The target was a dienelactone hydrolase family protein from Flavobacterium.

Target sequence: MKNSALLLFATLLFSNGINAQLKAVKYKDGSQALNGLFVKSLKKSTQNPGILLIPAWLGIDKASKDIAENLSKLGYNVFIADIYGEGNYPANTAEAGKQSGYYKSNYEIYQKRINAALQELIKSGANADNIVAIGYC

Starting minibinder: MSQRAFVAAFRRGEDGGIPDHVLSRPVSSLSDLIELAEEAMEVSDSPAAVKRYRDLKEVFEEMEREEQ

Predicted starting complex, target first:
Amino acid sequence: MKNSALLLFATLLFSNGINAQLKAVKYKDGSQALNGLFVKSLKKSTQNPGILLIPAWLGIDKASKDIAENLSKLGYNVFIADIYGEGNYPANTAEAGKQSGYYKSNYEIYQKRINAALQELIKSGANADNIVAIGYC
Amino acid sequence: MSQRAFVAAFRRGEDGGIPDHVLSRPVSSLSDLIELAEEAMEVSDSPAAVKRYRDLKEVFEEMEREEQ
């Protein structure tokens, strides 16, 4: 008997592809290093629609990941933006409030951060004419 | 205070910021996100964006059912 049982078992372990898989994407806005997440559409499409998710004030969380995975099942390429970036992730609600307040007071920087994520979504295959965002402000 | 959520549709050739402050509302549950998507469908003049908002609504509805 060849290693068919081991291959089947290994295939089943890697068959997590039934569920959408989020992939880490490193990118930048100027000198700020950013860590986003991308999930490819589970449906083939020539339209390549995209959804940009902008996280709540505590950052990327389980809810945003769950939303992205479900949207991938509906045929969307989905990118979860990193607004804060390396060195700026809040450790508690007080820090989250300060970060949230900073972007409310510096809306141009928030816009640049969103644009950086938008460009990564387009680079990953989403059609620029077919993108909507949902996020927290 | 709970956070506000927003929706926006991007168009080719625009800067990559939020192109319109079309809609935002306080959100504390998936139900609020569903209502946001519904409002976006209602006021959008882009059929492509309407479809995207409808699909967002469907995702939020499915997730709400799973919270049972």
């Amino acid at each position: 008997m060849k290693n068919s049982a081991l291959l089947l078992f290994a295939t089943l372990l890697f068959s997590n592809g039934i569920n959408a898989q989020l992939k880490a994407v490193k990118y930048k806005d100027g000198s700020q290093a950013l860590n986003g997440l991308f999930v490819k559409s589970l449906k083939k499409s020539t339209q390549n629609p995209g959804i940009l998710l902008i996280p709540a004030w505590l950052g990327i969380d389980k809810a945003s990941k769950d939303i992205a995975e479900n949207l991938s099942k509906l045929g969307y390429n989905v990118f979860i933006a990193d607004i804060y970036g390396e060195g700026n992730y809040p450790a508690n609600t007080a820090e989250a409030g300060k970060q949230s307040g900073y972007y409310k007071s510096n809306y141009e920087i928030y816009q640049k951060r969103i644009n950086a994520a938008l460009q990564e979504l387009i680079k990953s295959g989403a059609n620029a004419d077919n993108i909507v965002a949902i996020g927290y402000c | 205070m709970s956070q506000r959520a927003f929706v926006a549709a991007f168009r080719r050739g625009e800067d990559g910021g939020i192109p319109d402050h079309v809609l935002s509302r306080p959100v504390s549950s998936l139900s609020d996100l569903i209502e946001l998507a519904e409002e976006a469908m209602e006021v959008s003049d882009s059929p492509a964006a309407v479809k995207r908002y409808r699909d967002l609504k469907e995702v939020f509805e499915e997730m709400e059912r799973e919270e049972q």

All structures and binding changes here came from computational predictions, not measurements.

The first candidate carried R4→Q and A5→E in the binder's first strand. R4 had shared a backbone hydrogen bond with target C137, and A5 had rested on target Y136. In complex with the target, the pair was predicted to reduce affinity. No reliable pose emerged, perhaps because glutamate put a charge against an aromatic ring. The starting design remained the baseline.

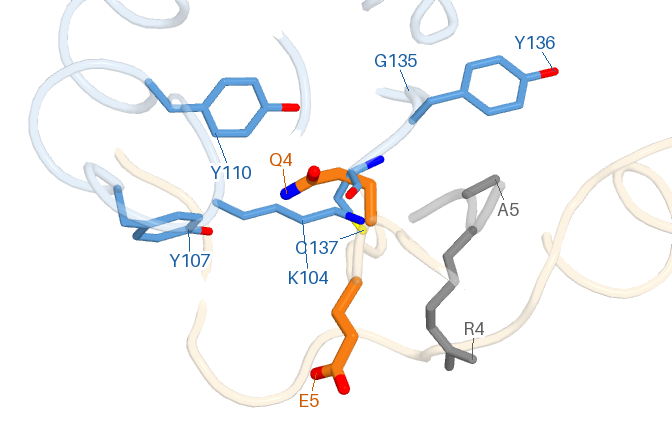
R4→Q and A5→E on the baseline pose near target Y136 and C137, with old side chains gray, new ones orange and target residues blue. Only one of the repeated predictions is pictured each time, with dashes for its possible hydrogen bonds; some don't hold up in repeat predictions, and the text doesn't count them.

Next came A9→L in the first strand and L33→K in the first helix. A9 had grazed target I131 and V132, and L33 had grazed target Y136. Together they made for a worse predicted binder. Its placement was uncertain, which such light contacts did not readily explain.

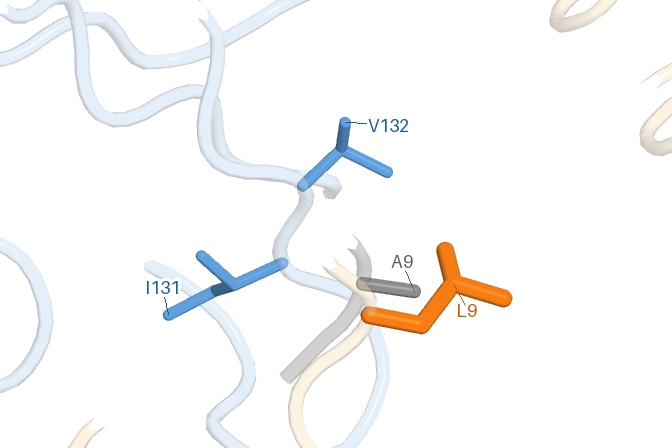
A9→L beside target I131 and V132.

A9→V was combined with H21→F, at a loop position without stable target contact, and V59→L, where the second helix had met target N70, L71 and L74. The set was evaluated for binding, and the computed call was strongly unfavorable. No dependable complex formed. Leucine may have fitted poorly against the target helix, though its effect was not isolated.

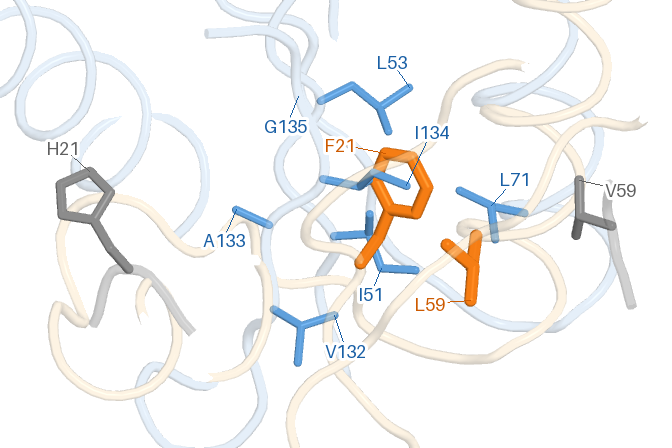
V59→L and H21→F on the baseline pose, with target I51, L71 and I134.

G17→R changed a loop glycine that had brushed target Q111 and N115. The substitution was modelled as affinity-reducing. The arginine lay against Q111, but the pose shifted: binder V7 and R12 gained contacts, while Q3 and A5 left target Y136 and R4 lost its bond to target C137. The losses at that end of the strand probably outweighed the gains.

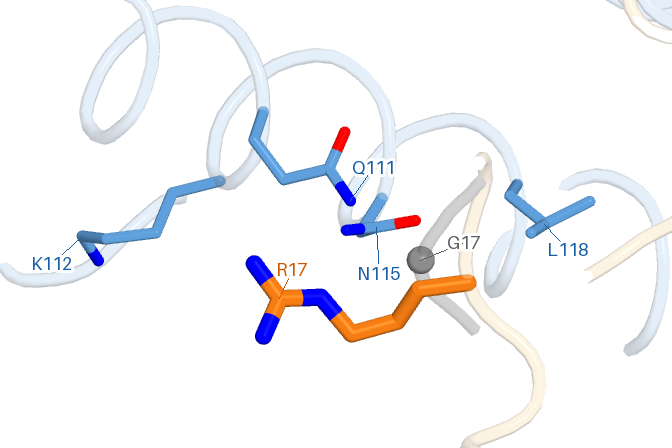
G17→R near target Q111 and N115, with the old binder overlaid on the new pose.

R4→L and A8→L altered strand residues whose backbones had bonded to target C137 and A133, while H21→N altered a loop residue with no steady partner. The expected result was a worse binder. It could not be placed with confidence. Backbone bonds need no particular side chain, so the contacts left the cause open.

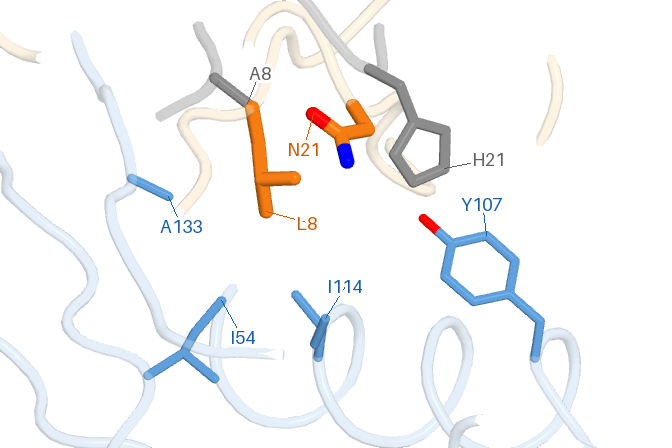
A8→L and H21→N with target I54, Y107, I114 and A133.

The next candidate combined S24→Q, lightly touching target C137 from the second strand, with R52→I and F60→E in the second helix. R52 had contacted target Y76, N130 and V132, hydrogen bonding to N130, and F60 had covered target I67 and I134. The predicted effect on binding was unfavorable. The pose was unresolved, plausibly because a carboxylate is costly to bury between isoleucines.

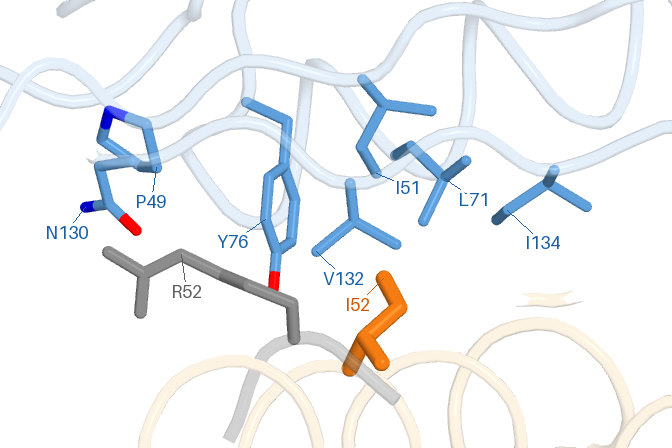
R52→I among target Y76, N130 and V132.

F6→T and M63→Y came together. From the first strand, F6 had contacted target I54, G135, Y136 and C137, while M63 in the second helix had touched target I67. The variant was predicted to reduce affinity sharply and had no credible pose. Threonine probably could not fill the ring's space, although the tyrosine may also have interfered.

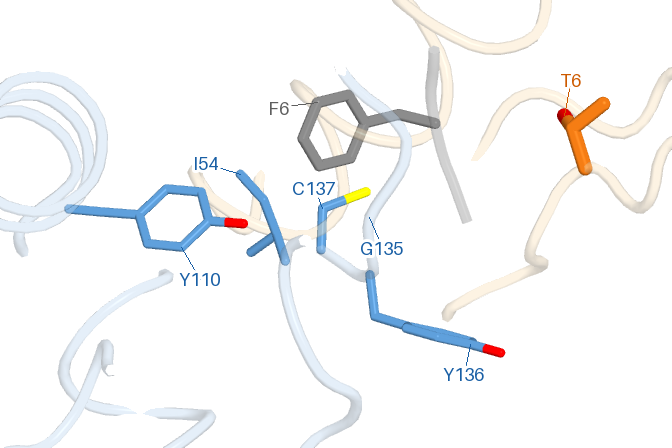
F6→T on the baseline pose, with target I54, G135, Y136 and C137.

Q3→N and G16→N in the loops accompanied Y53→E in the second helix. Q3 had lain against target W57 and Y136, G16's backbone had bonded to target N115, and Y53 had touched target V132. These made for a far worse binder in the prediction. No clear binding mode remained. Shorter reach at position 3 or a charge beside valine could have contributed.

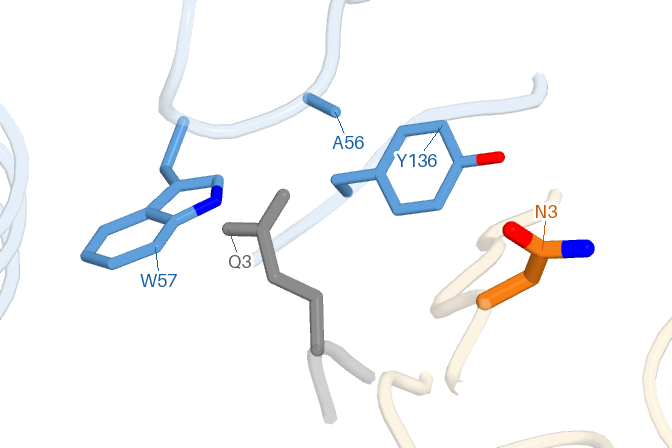
Q3→N on the baseline pose, near target A56, W57 and Y136.

V7→L, I18→T and F60→H spanned strand, loop and helix. V7 and F60 had shared target I134, while I18 had touched target I114 and bonded through its backbone to target Q111. The computed verdict was strongly unfavorable. The binder found no settled position, possibly because two hydrophobic contacts became more polar at once.

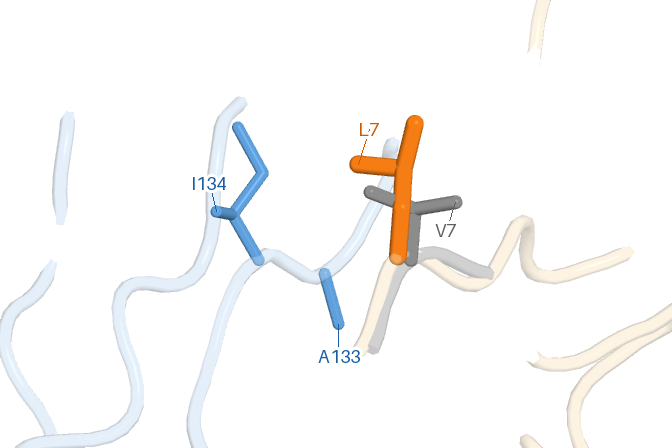
V7→L beside target A133 and I134.

L56→T changed a single second-helix residue that had nestled among target I51, L71 and I134. It caused a large drop in predicted affinity, leaving no trustworthy pose. Threonine is shorter, more polar and less suited to helices, so it likely left this hydrophobic patch poorly filled.

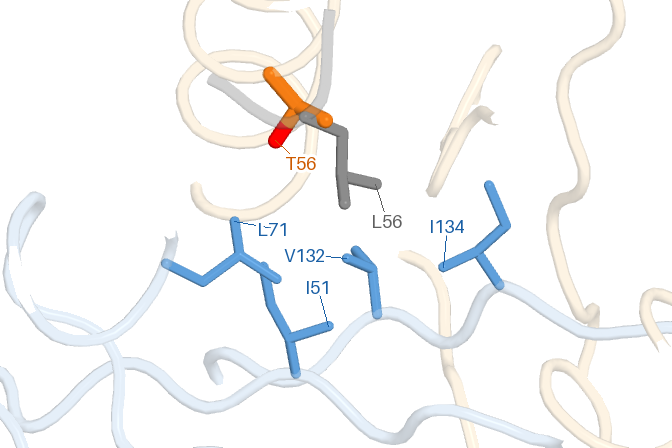
L56→T on the baseline pose, among target I51, L71 and I134.

S24→E replaced the second-strand serine that had skimmed target C137. It made for an essentially unchanged predicted binder and was not kept. The glutamate lay more fully against C137, and the second helix added contacts with target I67, L74 and N130. These additions apparently offered little net benefit.

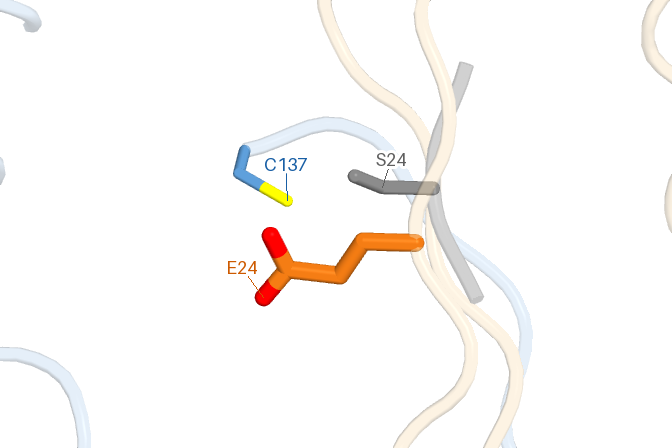
S24→E beside target C137.

D55→N removed the charge from a second-helix residue that had leaned on target Y76 and hydrogen bonded to it. The computed call was neutral, and the baseline stood. N55 only grazed Y76, suggesting that the hydrogen bond was dispensable.

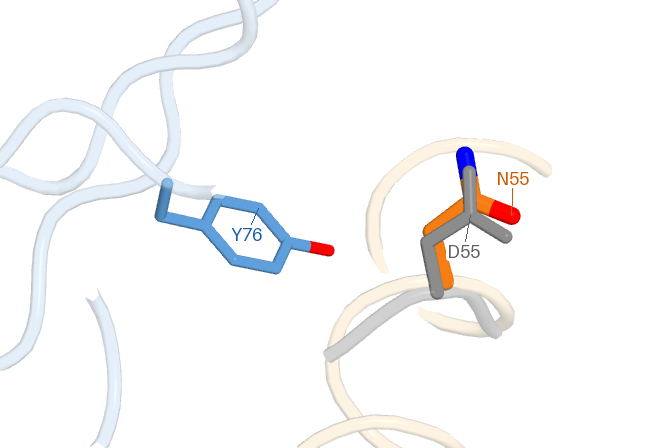
D55→N beside target Y76, with the old binder overlaid on the new pose.

D20→E, at a loop position without steady contact, came with K51→Y and R52→F in the second helix. K51 had brushed target Y76, and R52 had engaged target Y76, N130 and V132. The variant was predicted to enhance affinity and became the baseline. F52 gave up arginine's hydrogen bond but kept those neighbours and also reached target P49, I51 and I131. E20 still had no steady partner and Y51 remained marginal. An aromatic ring filling a largely nonpolar site was therefore the likeliest explanation, though it was not tested alone.

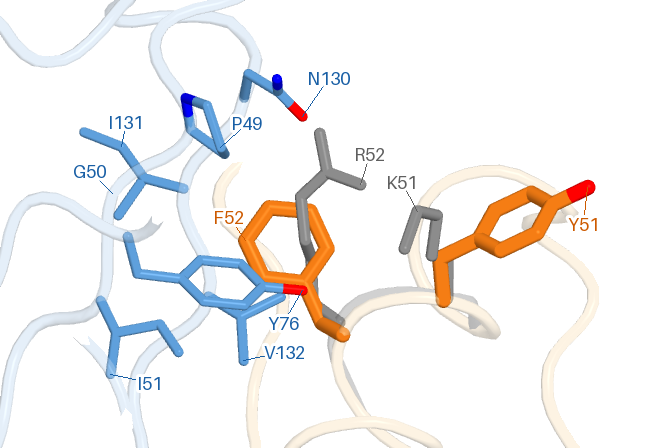
R52→F and K51→Y with target P49, I51, Y76 and V132.

G17→R was then made on this baseline, where the loop glycine had only skimmed target N115. It made for a better predicted binder and was carried forward. The arginine again rested on target Q111, this time without shifting the pose or costing strand contacts. The revised helix may have held the binder firmly enough to accommodate a substitution that had earlier been harmful.

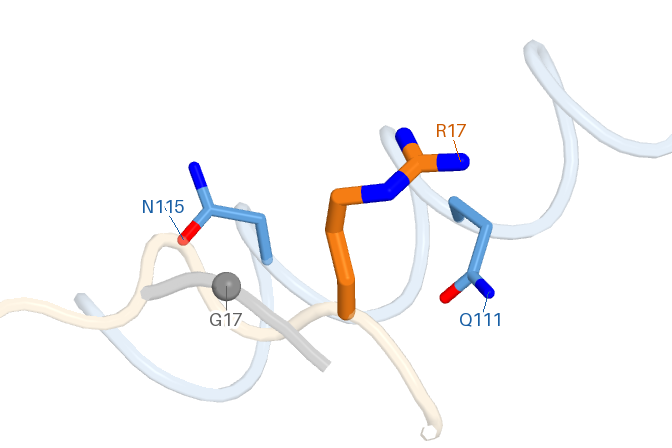
G17→R with target Q111 and N115.

A8→Y was paired with D55→R. The strand backbone at A8 had bonded to target A133, while D55 had contacted target L74 and Y76. The modelled effect on binding was strongly unfavorable. Y8 kept the backbone bond, but R55 retained only L74, and the pose moved, taking binder F6 and V27 off target Y136. Since asparagine had been tolerated at position 55, arginine's bulk or positive charge seemed a likelier problem than the lost hydrogen bond.

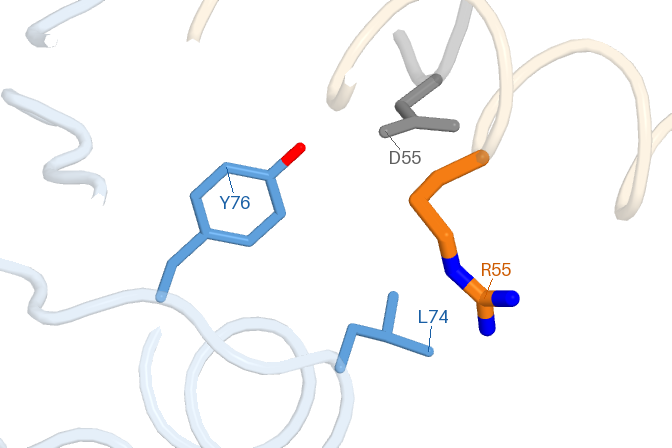
D55→R beside target L74 and Y76.

Q3→R, A5→I and D15→L followed. Q3 had contacted target A56, W57 and Y136 and hydrogen bonded to the W57 backbone. A5 had also touched Y136, and loop residue D15 had grazed target N115. Predicted affinity fell steeply, and no convincing complex emerged. Larger side chains may have crowded the area around Y136.

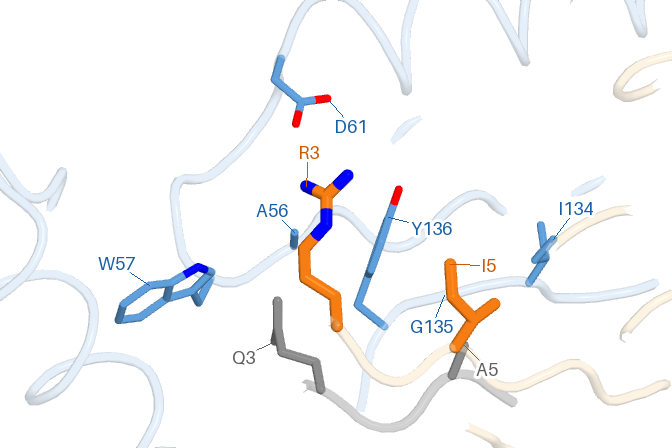
Q3→R and A5→I near target A56, W57 and Y136.

Q3→V and D15→P changed the same loop positions, alongside V59→A, where the helix had rested on target N70 and L71. The result was a far worse modelled binder. In a shifted pose, V3 kept only target Y136, P15 brushed target N115, L118 and Q119, and A59 had no stable contact. Shortening positions 3 and 59 probably loosened separate parts of the interface.

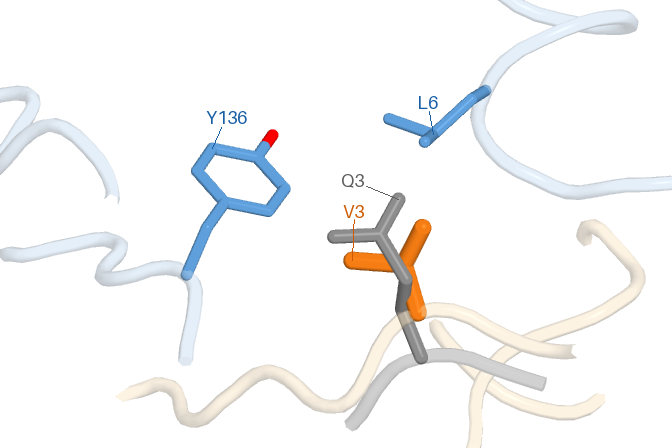
Q3→V near target L6 and Y136, with the old binder overlaid on the new pose.

Another candidate joined A8→Y, at the strand position paired with target A133, to G16→P, where the loop had lightly touched target Q111, I114, N115 and L118. The computed call was favorable, and both entered the baseline. Y8 kept its backbone bond and P16 remained peripheral. Binder I18 gained a backbone hydrogen bond to target Y107 but lost its packing against Q111, and binder Y53 left target V132. Proline may have stiffened the loop usefully, although the contacts did not settle which substitution helped. Tyrosine's acceptance here also pointed toward D55→R as the liability in the earlier pairing.

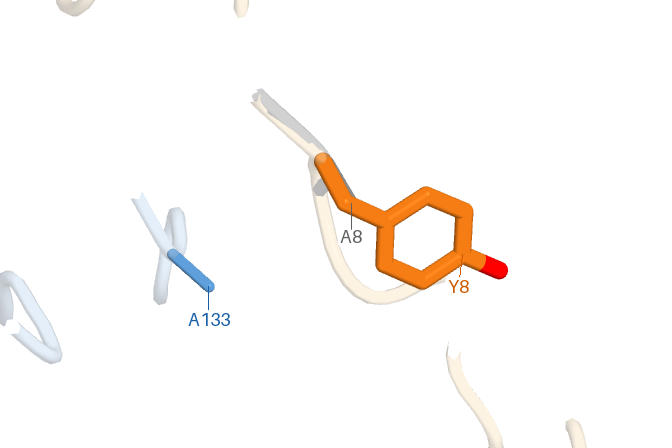
A8→Y beside target A133.

R11→L, L33→Y and V59→A were combined. Loop residue R11 had lacked a steady partner, L33 had skimmed target Y136, and V59 had contacted target N70 and L71. The variant was predicted to be strongly affinity-reducing and was dropped. Its pose was indeterminate. Lost valine packing would fit the earlier V59→A result, but neither candidate isolated it.

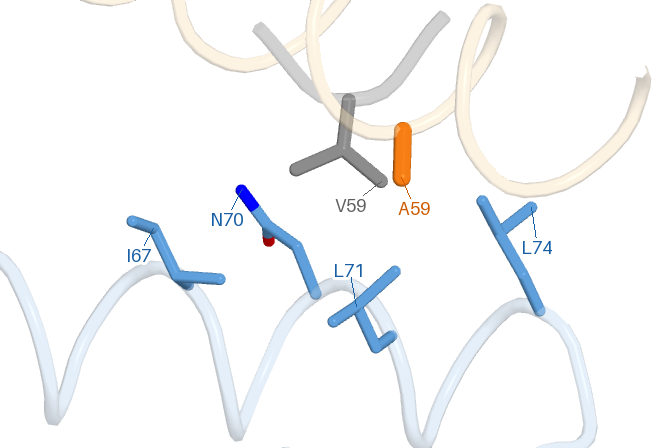
V59→A with target I67, N70, L71 and L74.

The best design carried A8→Y, G16→P, G17→R, D20→E, K51→Y and R52→F. It was predicted to bind far better than the starting design, with a confidently modelled interface.

Final sequence: MSQRAFVYAFRRGEDPRIPEHVLSRPVSSLSDLIELAEEAMEVSDSPAAVYFYRDLKEVFEEMEREEQ

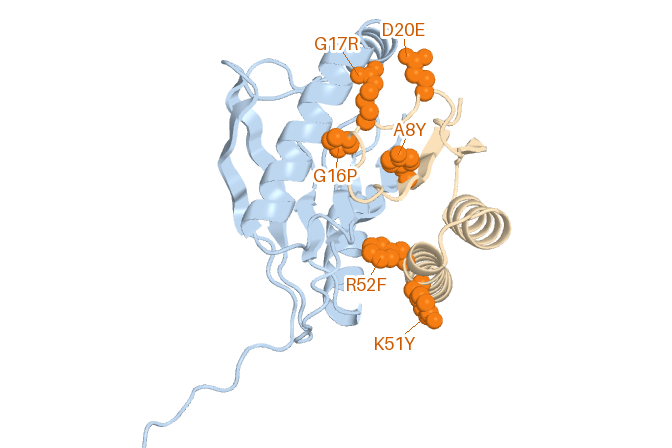
The final complex, with the target pale blue, the binder pale orange and side chains that differ from the start as orange spheres.

The predictions favored a binder that paired a strand with target residues 131 to 137 and laid a helix over the adjoining hydrophobic surface. Binder positions 4, 6, 8 and 10 supplied the backbone bonds, with F6 and F10 adding aromatic packing. On the helix, the clearest evidence supported leucine at 56. Combined substitutions also pointed to phenylalanine at 52 and 60 and valine at 59.

Around that core, the favored design kept glutamine at 3 against target W57, a small residue at 5 and isoleucine at 18. It accepted proline at 16. Arginine at 17, which finally formed a salt bridge with target E108, helped only in the background containing F52. Positions 24 and 55 tolerated glutamate and asparagine, respectively. The predictions disfavored candidates that shortened the hydrophobic anchors or made them polar, put arginine at 55, or drew the first strand away from target Y136.